# Side-chain replacements in a nanobody against a Cupin 2 barrel protein

The target is a Cupin 2 conserved barrel domain-containing protein from leotiomyceta.

Target sequence: MTLGLFHSSRTSATPYVYSVKRMVNPDRNDNILRTHSSMSSTKTTSRAEDEKTVREWGFNHVFTWTDGPLVHYPPHSHSGLTTHLIRQGSLTITYPRDSNPTKEKFGAGARIDVPASKVHEVWMGNEGCEYVIGE

Starting nanobody, numbered sequentially along the chain: EVQLVESGGGLVQPGGSLRLSCAASGSIYDIIKQAWYRQAPGKGRELVAGINSGGTKSYADSVKGRFTISRDNAKNTLYLQMNSLRPEDTAVYYCAFLLVLRADEPAREYWGQGTLVTVSS

Structure prediction before any mutation:
Amino acid sequence: MTLGLFHSSRTSATPYVYSVKRMVNPDRNDNILRTHSSMSSTKTTSRAEDEKTVREWGFNHVFTWTDGPLVHYPPHSHSGLTTHLIRQGSLTITYPRDSNPTKEKFGAGARIDVPASKVHEVWMGNEGCEYVIGE
Amino acid sequence: EVQLVESGGGLVQPGGSLRLSCAASGSIYDIIKQAWYRQAPGKGRELVAGINSGGTKSYADSVKGRFTISRDNAKNTLYLQMNSLRPEDTAVYYCAFLLVLRADEPAREYWGQGTLVTVSS
Repeated sequence: MTLGLFHSSRTSATPYVYSVKRMVNPDRNDNILRTHSSMSSTKTTSRAEDEKTVREWGFNHVFTWTDGPLVHYPPHSHSGLTTHLIRQGSLTITYPRDSNPTKEKFGAGARIDVPASKVHEVWMGNEGCEYVIGE
Repeated sequence: EVQLVESGGGLVQPGGSLRLSCAASGSIYDIIKQAWYRQAPGKGRELVAGINSGGTKSYADSVKGRFTISRDNAKNTLYLQMNSLRPEDTAVYYCAFLLVLRADEPAREYWGQGTLVTVSS
């Protein structure tokens, strides 16, 4: 997830993934029971609202990027912490230098943080991916 | 060992055009992504346009329809055609490449020194 702003780094963030919950109830069944995993919410926020959200998370350089279907980013890293808020489409990420790496796919509403210097590899889904980058 | 060198900046009147170039020198295994950024006086650096290895292009809203990113892979050179220039486009323009020097190494980012574009009547 890369070619945003390559400036001074932020350090010491733990590698984890969050979801950004949306206010929509199209499928009423059991979504509340699935605590942190309700990622199927319909997103109604504009690009400007999402960029504001990422700035409020504390990132100084925020912009939206769109990659086409199946775009592949081979293993790479950044000097600082980066965040990615998915707006549309999907991506799959792996951390090949972990002792037991896995591939995880994320769709709209997901927040994906990559710590400074952590090597990661990414594939965009069949429909491409639009996401807000924070650095 | 890799250096990026921008050229093509200068003074132009509103409504005019400029073409920026960014040539990468050195031995390069693969280029993953290329982009133009700009930094206006008193502002932060912002993405202007980018292109990935598959040719997908992205533009900041403020430049869509006026600027075109392109490249010549044989020359490892990135271009920015800037049309219908406005005073608010005045900035130092930087190129950046995410590239792999050797096949078994992770990609890394490299930046040029910047080229000044001034749009003034």

Every structure and outcome here is computed rather than measured, with each verdict on binding drawn from a predicted interface.

## G50I/N52M/S58A/E109R

Is G50I/N52M/S58A/E109R likely to make the binder stickier toward the target?

Prediction: No, likely less sticky. In the starting binder's CDR2, G50 grazes target W65, N52 hydrogen-bonds to target D67, and S58 rests against W65. In CDR3, E109 lightly touches target F6 and S79.

The mutant cannot be placed reliably on the target, so its contacts are unknown. Added bulk beside W65, the loss of a polar partner for D67 and the charge reversal at 109 are all possible causes. The starting sequence remains the working design.

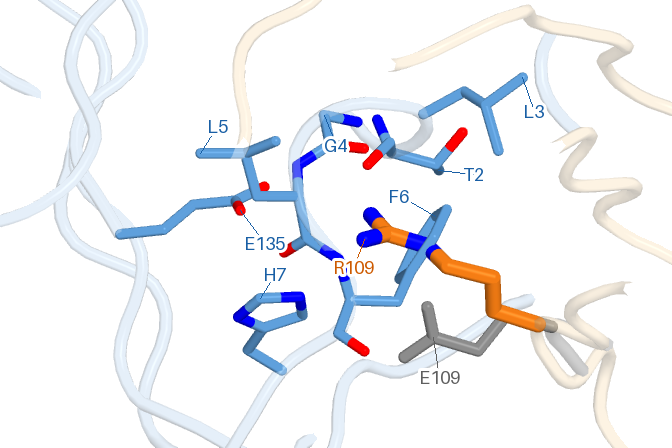
E109R, overlaid on the earlier pose near target L5, F6 and E135, with the old side chain gray, the new one orange and target residues blue. Throughout, dashed lines are the polar contacts of just the one model drawn; the text goes by what most predictions agree on, which may be fewer bonds.

## K33T/E109D

Should I prioritize K33T/E109D when choosing which binders to make?

Prediction: Yes, prioritize it; predicted binding rises sharply. Where E109 in CDR3 only skims the target, D109 lies against target L5 and hydrogen-bonds to target H78. Aspartate carries the same charge on a shorter arm, which may position it better for the histidine.

In CDR1, T33 keeps the lysine's contacts with target L3 and Y73 but gives up W65. Binder N52 now meets that tryptophan, while binder S53 reaches Y73 and hydrogen-bonds to the backbone of target H72. Neither replacement is tested alone, so the gain belongs to the pair. Both enter the working design.

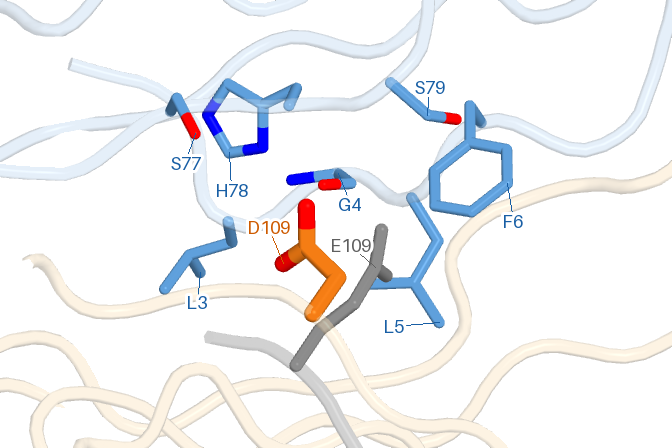
E109D with target L5, F6, H78 and S79.

## G50L/I51W/A96Y/A107Y

How does G50L/I51W/A96Y/A107Y rate: helps, hurts, or neutral?

Prediction: It hurts badly. In the working design, CDR2 residues G50 and I51 brush target L3 and W65, and A96 in CDR3 sits against target L5. Also in CDR3, A107 nestles against target H76 and forms backbone-to-backbone hydrogen bonds with target P75 and S77.

Every replacement adds bulk, and no dependable binding pose emerges. Backbone pairing needs a close approach, so crowding is a plausible cause, though it cannot be pinned on one position. The working design stays as it is.

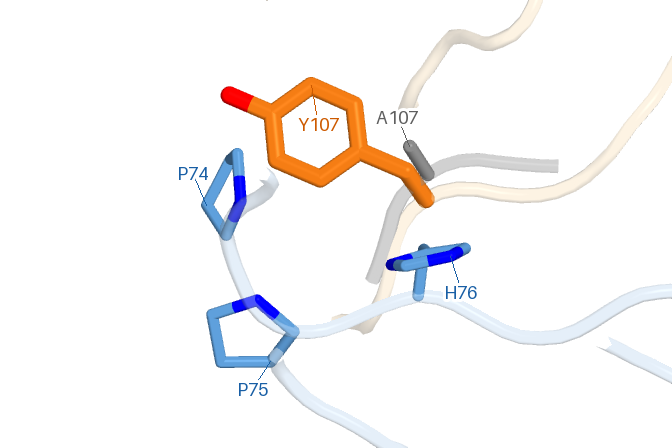
A107Y with target P74, P75 and H76.

## S58N

Does S58N reduce binding to the target?

Prediction: No, it increases modelled binding. Serine at this CDR2 position lies against target W65. Asparagine preserves that contact and adds a hydrogen bond to the backbone of target T66. Its longer side chain probably brings an amide within reach of a strand that serine's hydroxyl falls short of. S58N joins the working design.

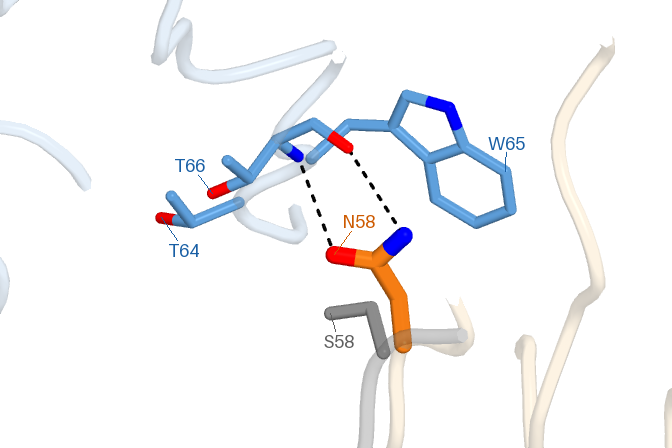
S58N with target T64, W65 and T66.

## N58S/R108Y

Does N58S/R108Y do anything to binding at all?

Prediction: Yes, it is expected to weaken it. Returning to serine in CDR2 keeps the contact with target W65 but removes the bond to the target T66 backbone. In CDR3, R108 only grazes target S77, and Y108 does little more, brushing S77 and target R97. The binder also shifts on the target.

Undoing a favorable replacement could explain the decline, although the tyrosine may contribute. Neither change is kept.

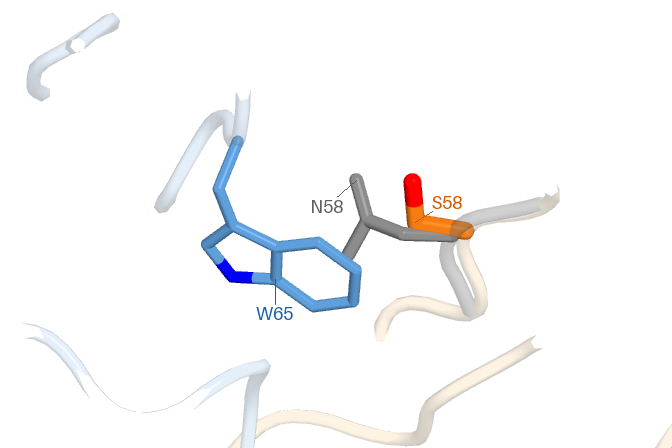
N58S beside target W65, with the earlier binder overlaid on the mutant's pose.

## T33K/G54A/T56N/K57I

Is T33K/G54A/T56N/K57I likely to make the binder stickier toward the target?

Prediction: Yes, likely stickier. In CDR2, T56 has only glancing contact with target T66 and G68, whereas N56 lies against target D67 and hydrogen-bonds to the G68 backbone. Binder A54 skims target V71 much as glycine does, and position 57 has no lasting target contact as either lysine or isoleucine.

In CDR1, the restored K33 reaches target W65 as well as Y73, and binder I32 gains contact with Y73. Meanwhile, binder N52 loses its packing against W65 and D67 and its bond to the T66 backbone. The new amide at 56 is an appealing explanation for the net gain, but no mutant isolates it. All four replacements pass into the working design.

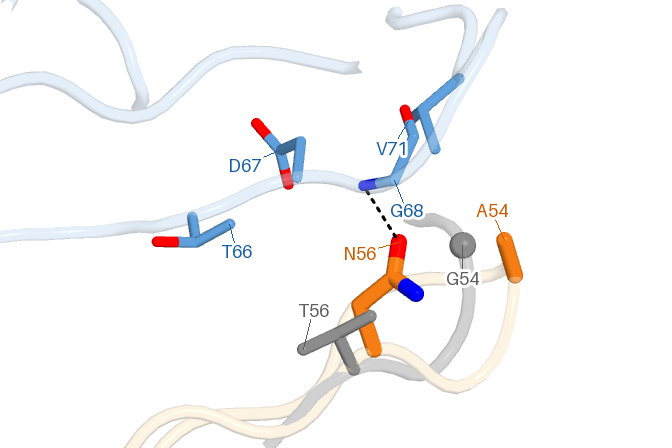
T56N and G54A with target T66, D67, G68 and V71.

## L98N

Should I prioritize L98N when choosing which binders to make?

Prediction: No, deprioritize it; predicted binding falls. L98 in CDR3 presses against target H76, while asparagine only brushes target H76, S77 and H78. Binder K33 also loses contact with target Y73.

A new hydrogen bond from binder N52 to Y73 and added packing of binder D109 against H78 do not make up the difference. Leucine's nonpolar surface probably covers the H76 ring better than a polar amide can. The working design keeps L98.

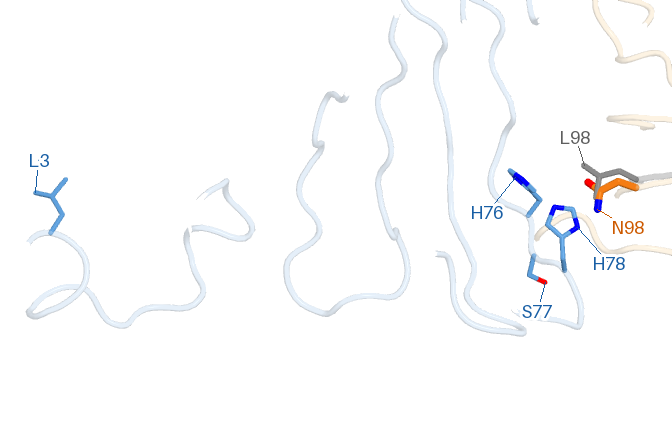
L98N with target L3, H76, S77 and H78.

## K33L

How does K33L rate: helps, hurts, or neutral?

Prediction: About neutral. K33 in CDR1 lies against the rings of target W65 and Y73, and leucine retains only W65. In the binder's framework, Y37 gains a hydrogen bond to target E135, while the R45 backbone loses its bond to target H61.

These changes may offset each other. Lysine's charge appears dispensable here, with its hydrocarbon stem perhaps doing a job that leucine can partly take over. The working design retains K33.

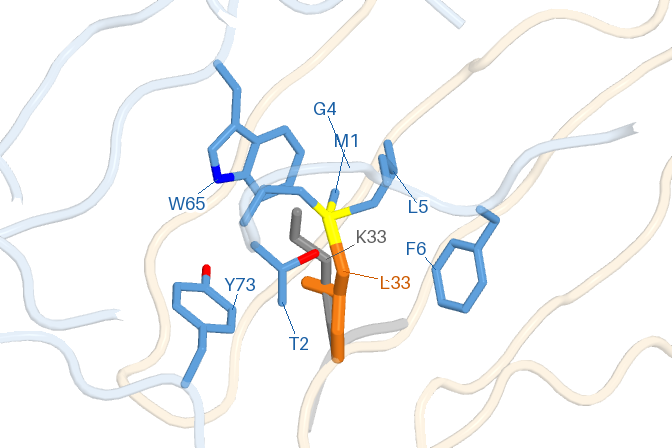
K33L with target W65, Y73 and N-terminal residues including M1 and L5.

## G50K/R108P

Does G50K/R108P reduce binding to the target?

Prediction: Yes, it greatly reduces computed binding. G50 in CDR2 and R108 in CDR3 make only light contact, with target W65 and S77 respectively, and the mutant has no trustworthy pose to compare.

Lysine may not fit where glycine sits, in line with the poor showing of the mutants carrying isoleucine or leucine there. Proline could also distort the binder's backbone next to A107, which pairs with the target. The two effects cannot be separated, and both replacements are dropped.

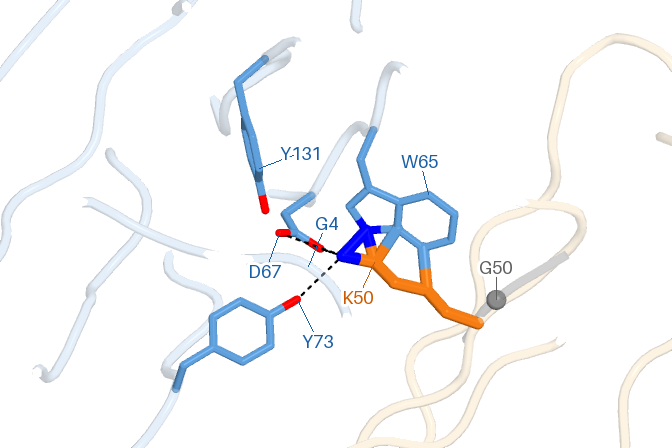
G50K with target W65, D67, Y73 and Y131.

## N58V/P106G

Does N58V/P106G do anything to binding at all?

Prediction: Yes, it is expected to weaken it severely. N58 in CDR2 contacts target W65 and bonds to the target T66 backbone, while P106 in CDR3 tucks against target P75, R97 and V119.

The mutant's placement is too uncertain to read contacts from. Chemically, valine cannot make asparagine's side-chain hydrogen bond, and glycine gives up both the surface and the rigidity of the proline ring. Either loss could matter. The working design is unchanged.

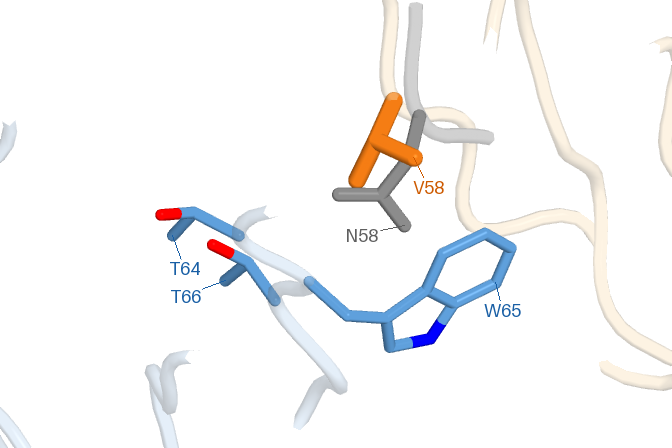
N58V with target T64, W65 and T66.

## K33M/A107N

Is K33M/A107N likely to make the binder stickier toward the target?

Prediction: No, likely much less sticky. In CDR1, methionine keeps the contact with target W65 but trades target Y73 for M1. In CDR3, N107 still lies against target H76 and hydrogen-bonds to the target P75 backbone, but alanine's backbone-to-backbone pairing with P75 and S77 is gone. Binder P106 also loses its packing against P75.

Since position 33 tolerates leucine, the disturbed CDR3 pairing is the likelier cause, though that remains an inference. Neither replacement is carried forward.

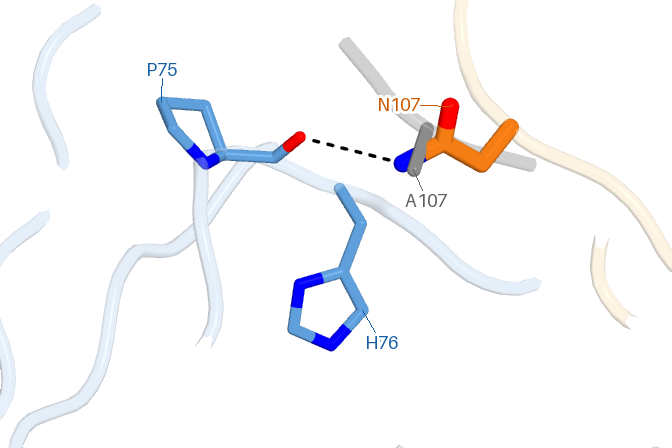
A107N with target P75 and H76.

## R108S

Should I prioritize R108S when choosing which binders to make?

Prediction: No, deprioritize it; predicted binding falls steeply. Serine at this CDR3 position gains a hydrogen bond to the backbone of target S77, a residue that arginine merely grazes. However, the pose moves. Binder P106 loses target P75 and V119, and binder A107 loses its backbone bond to P75.

New contacts from binder I32, N52 and L98, to target H76, Y73 and L3 respectively, do not compensate. Arginine may help hold CDR3 in register despite making little contact itself. R108 stays in the working design.

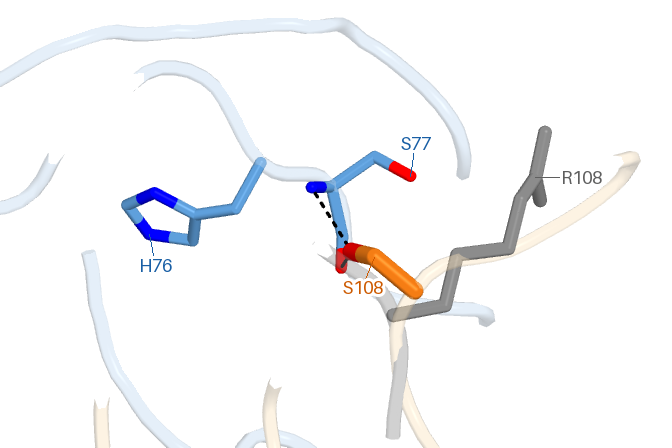
R108S with target H76 and S77.

## K33M/N52F/P106F/D109W

How does K33M/N52F/P106F/D109W rate: helps, hurts, or neutral?

Prediction: It hurts a great deal. In the working design, K33 in CDR1 meets target W65 and Y73, and N52 in CDR2 touches Y73 and hydrogen-bonds to target D67. In CDR3, P106 fits against target P75, R97 and V119, and D109 bonds to target H78.

No reliable complex is predicted for the mutant. Large aromatic rings replace the polar partners of D67 and H78 and a compact proline, so lost bonds and crowding may both contribute. None of the replacements is kept.

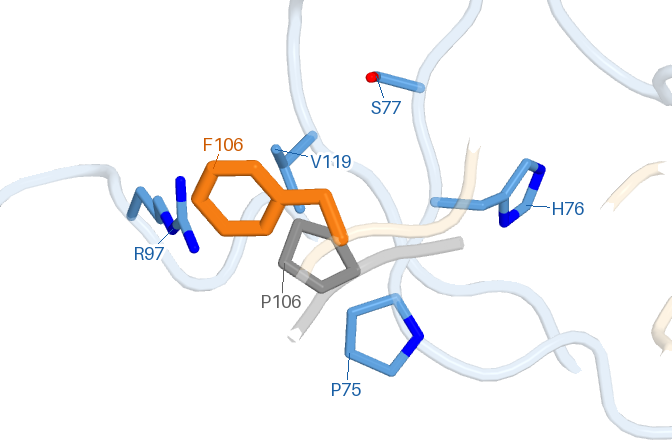
P106F, overlaid on the earlier pose near target P75, R97 and V119.

## R108K

Does R108K reduce binding to the target?

Prediction: No, modelled binding holds at about the same level. Lysine brushes target S77 just as arginine does. Set beside the declines with serine alone, and with tyrosine or proline in combinations, this suggests that a long, flexible, positive side chain suits this CDR3 position. The direct contacts do not show why. The working design keeps R108.

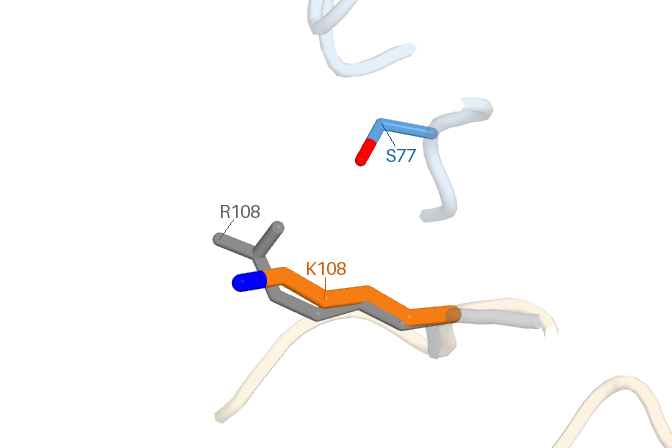
R108K beside target S77.

## L98P/D109N

Does L98P/D109N do anything to binding at all?

Prediction: Yes, it is expected to weaken it greatly. Both positions are in CDR3, where L98 rests against target H76 and D109 hydrogen-bonds to target H78. The mutant finds no convincing pose.

Proline removes leucine's reach and constrains the backbone, while asparagine keeps aspartate's shape but drops its charge. L98N already shows that position 98 is sensitive, so this result does not establish that the charge at 109 is needed. Both replacements are set aside.

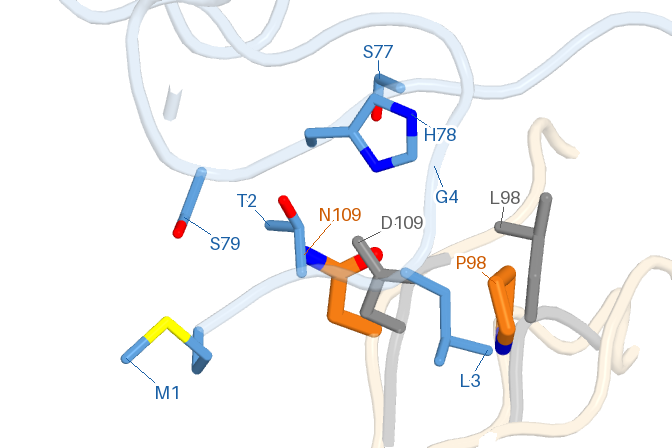
D109N and L98P, overlaid on the earlier pose near target L3, S77, H78 and S79.

## The final design and what the target wants

The best design overall carries G54A/T56N/K57I/S58N/E109D and is predicted to bind far better than the starting nanobody, with a confidently modelled interface.

Final sequence: EVQLVESGGGLVQPGGSLRLSCAASGSIYDIIKQAWYRQAPGKGRELVAGINSAGNINYADSVKGRFTISRDNAKNTLYLQMNSLRPEDTAVYYCAFLLVLRADEPARDYWGQGTLVTVSS

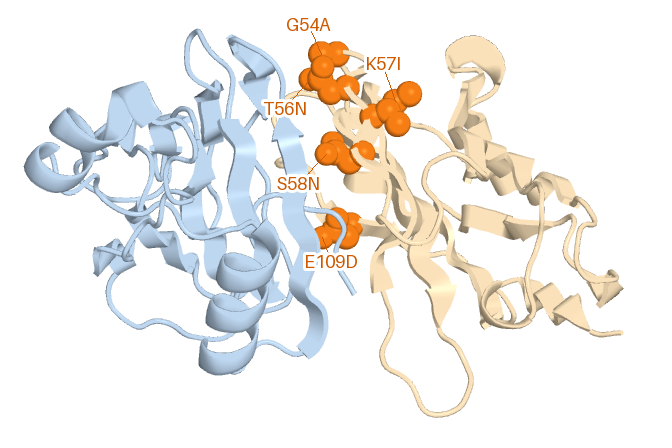
The whole final complex, with the target pale blue, the binder pale orange and the side chains that differ from the start as orange spheres.

Along the target's stretch from F63 to Y73, the predictions favor nonpolar surface against the aromatic rings and modest polar side chains beside them. Binder framework residue L47 covers target F63 and W65, while I32 and K33 in CDR1 together meet target W65, Y73 and P74. Leucine serves about as well as lysine at 33. Asparagines at binder positions 52, 56 and 58 hydrogen-bond to target D67, the G68 backbone and the T66 backbone respectively, although only N58 has its benefit shown in isolation.

At the target's loop from P75 to H78, the predictions favor a closely fitted CDR3. That means leucine at 98 against H76, proline at 106 against P75 and nearby target R97 and V119, a small alanine at 107 for backbone pairing, arginine or lysine at 108, and aspartate at 109 for H78. The preferences at 106, 107 and 109 rest on combined replacements.

The predictions argue against asparagine at binder position 98 and serine at 108, where a new hydrogen bond fails to repay lost packing. Less directly, they disfavor enlarging binder G50 or A107, adding prolines to CDR3, and putting bulky aromatics in place of the binder's small or polar contact residues.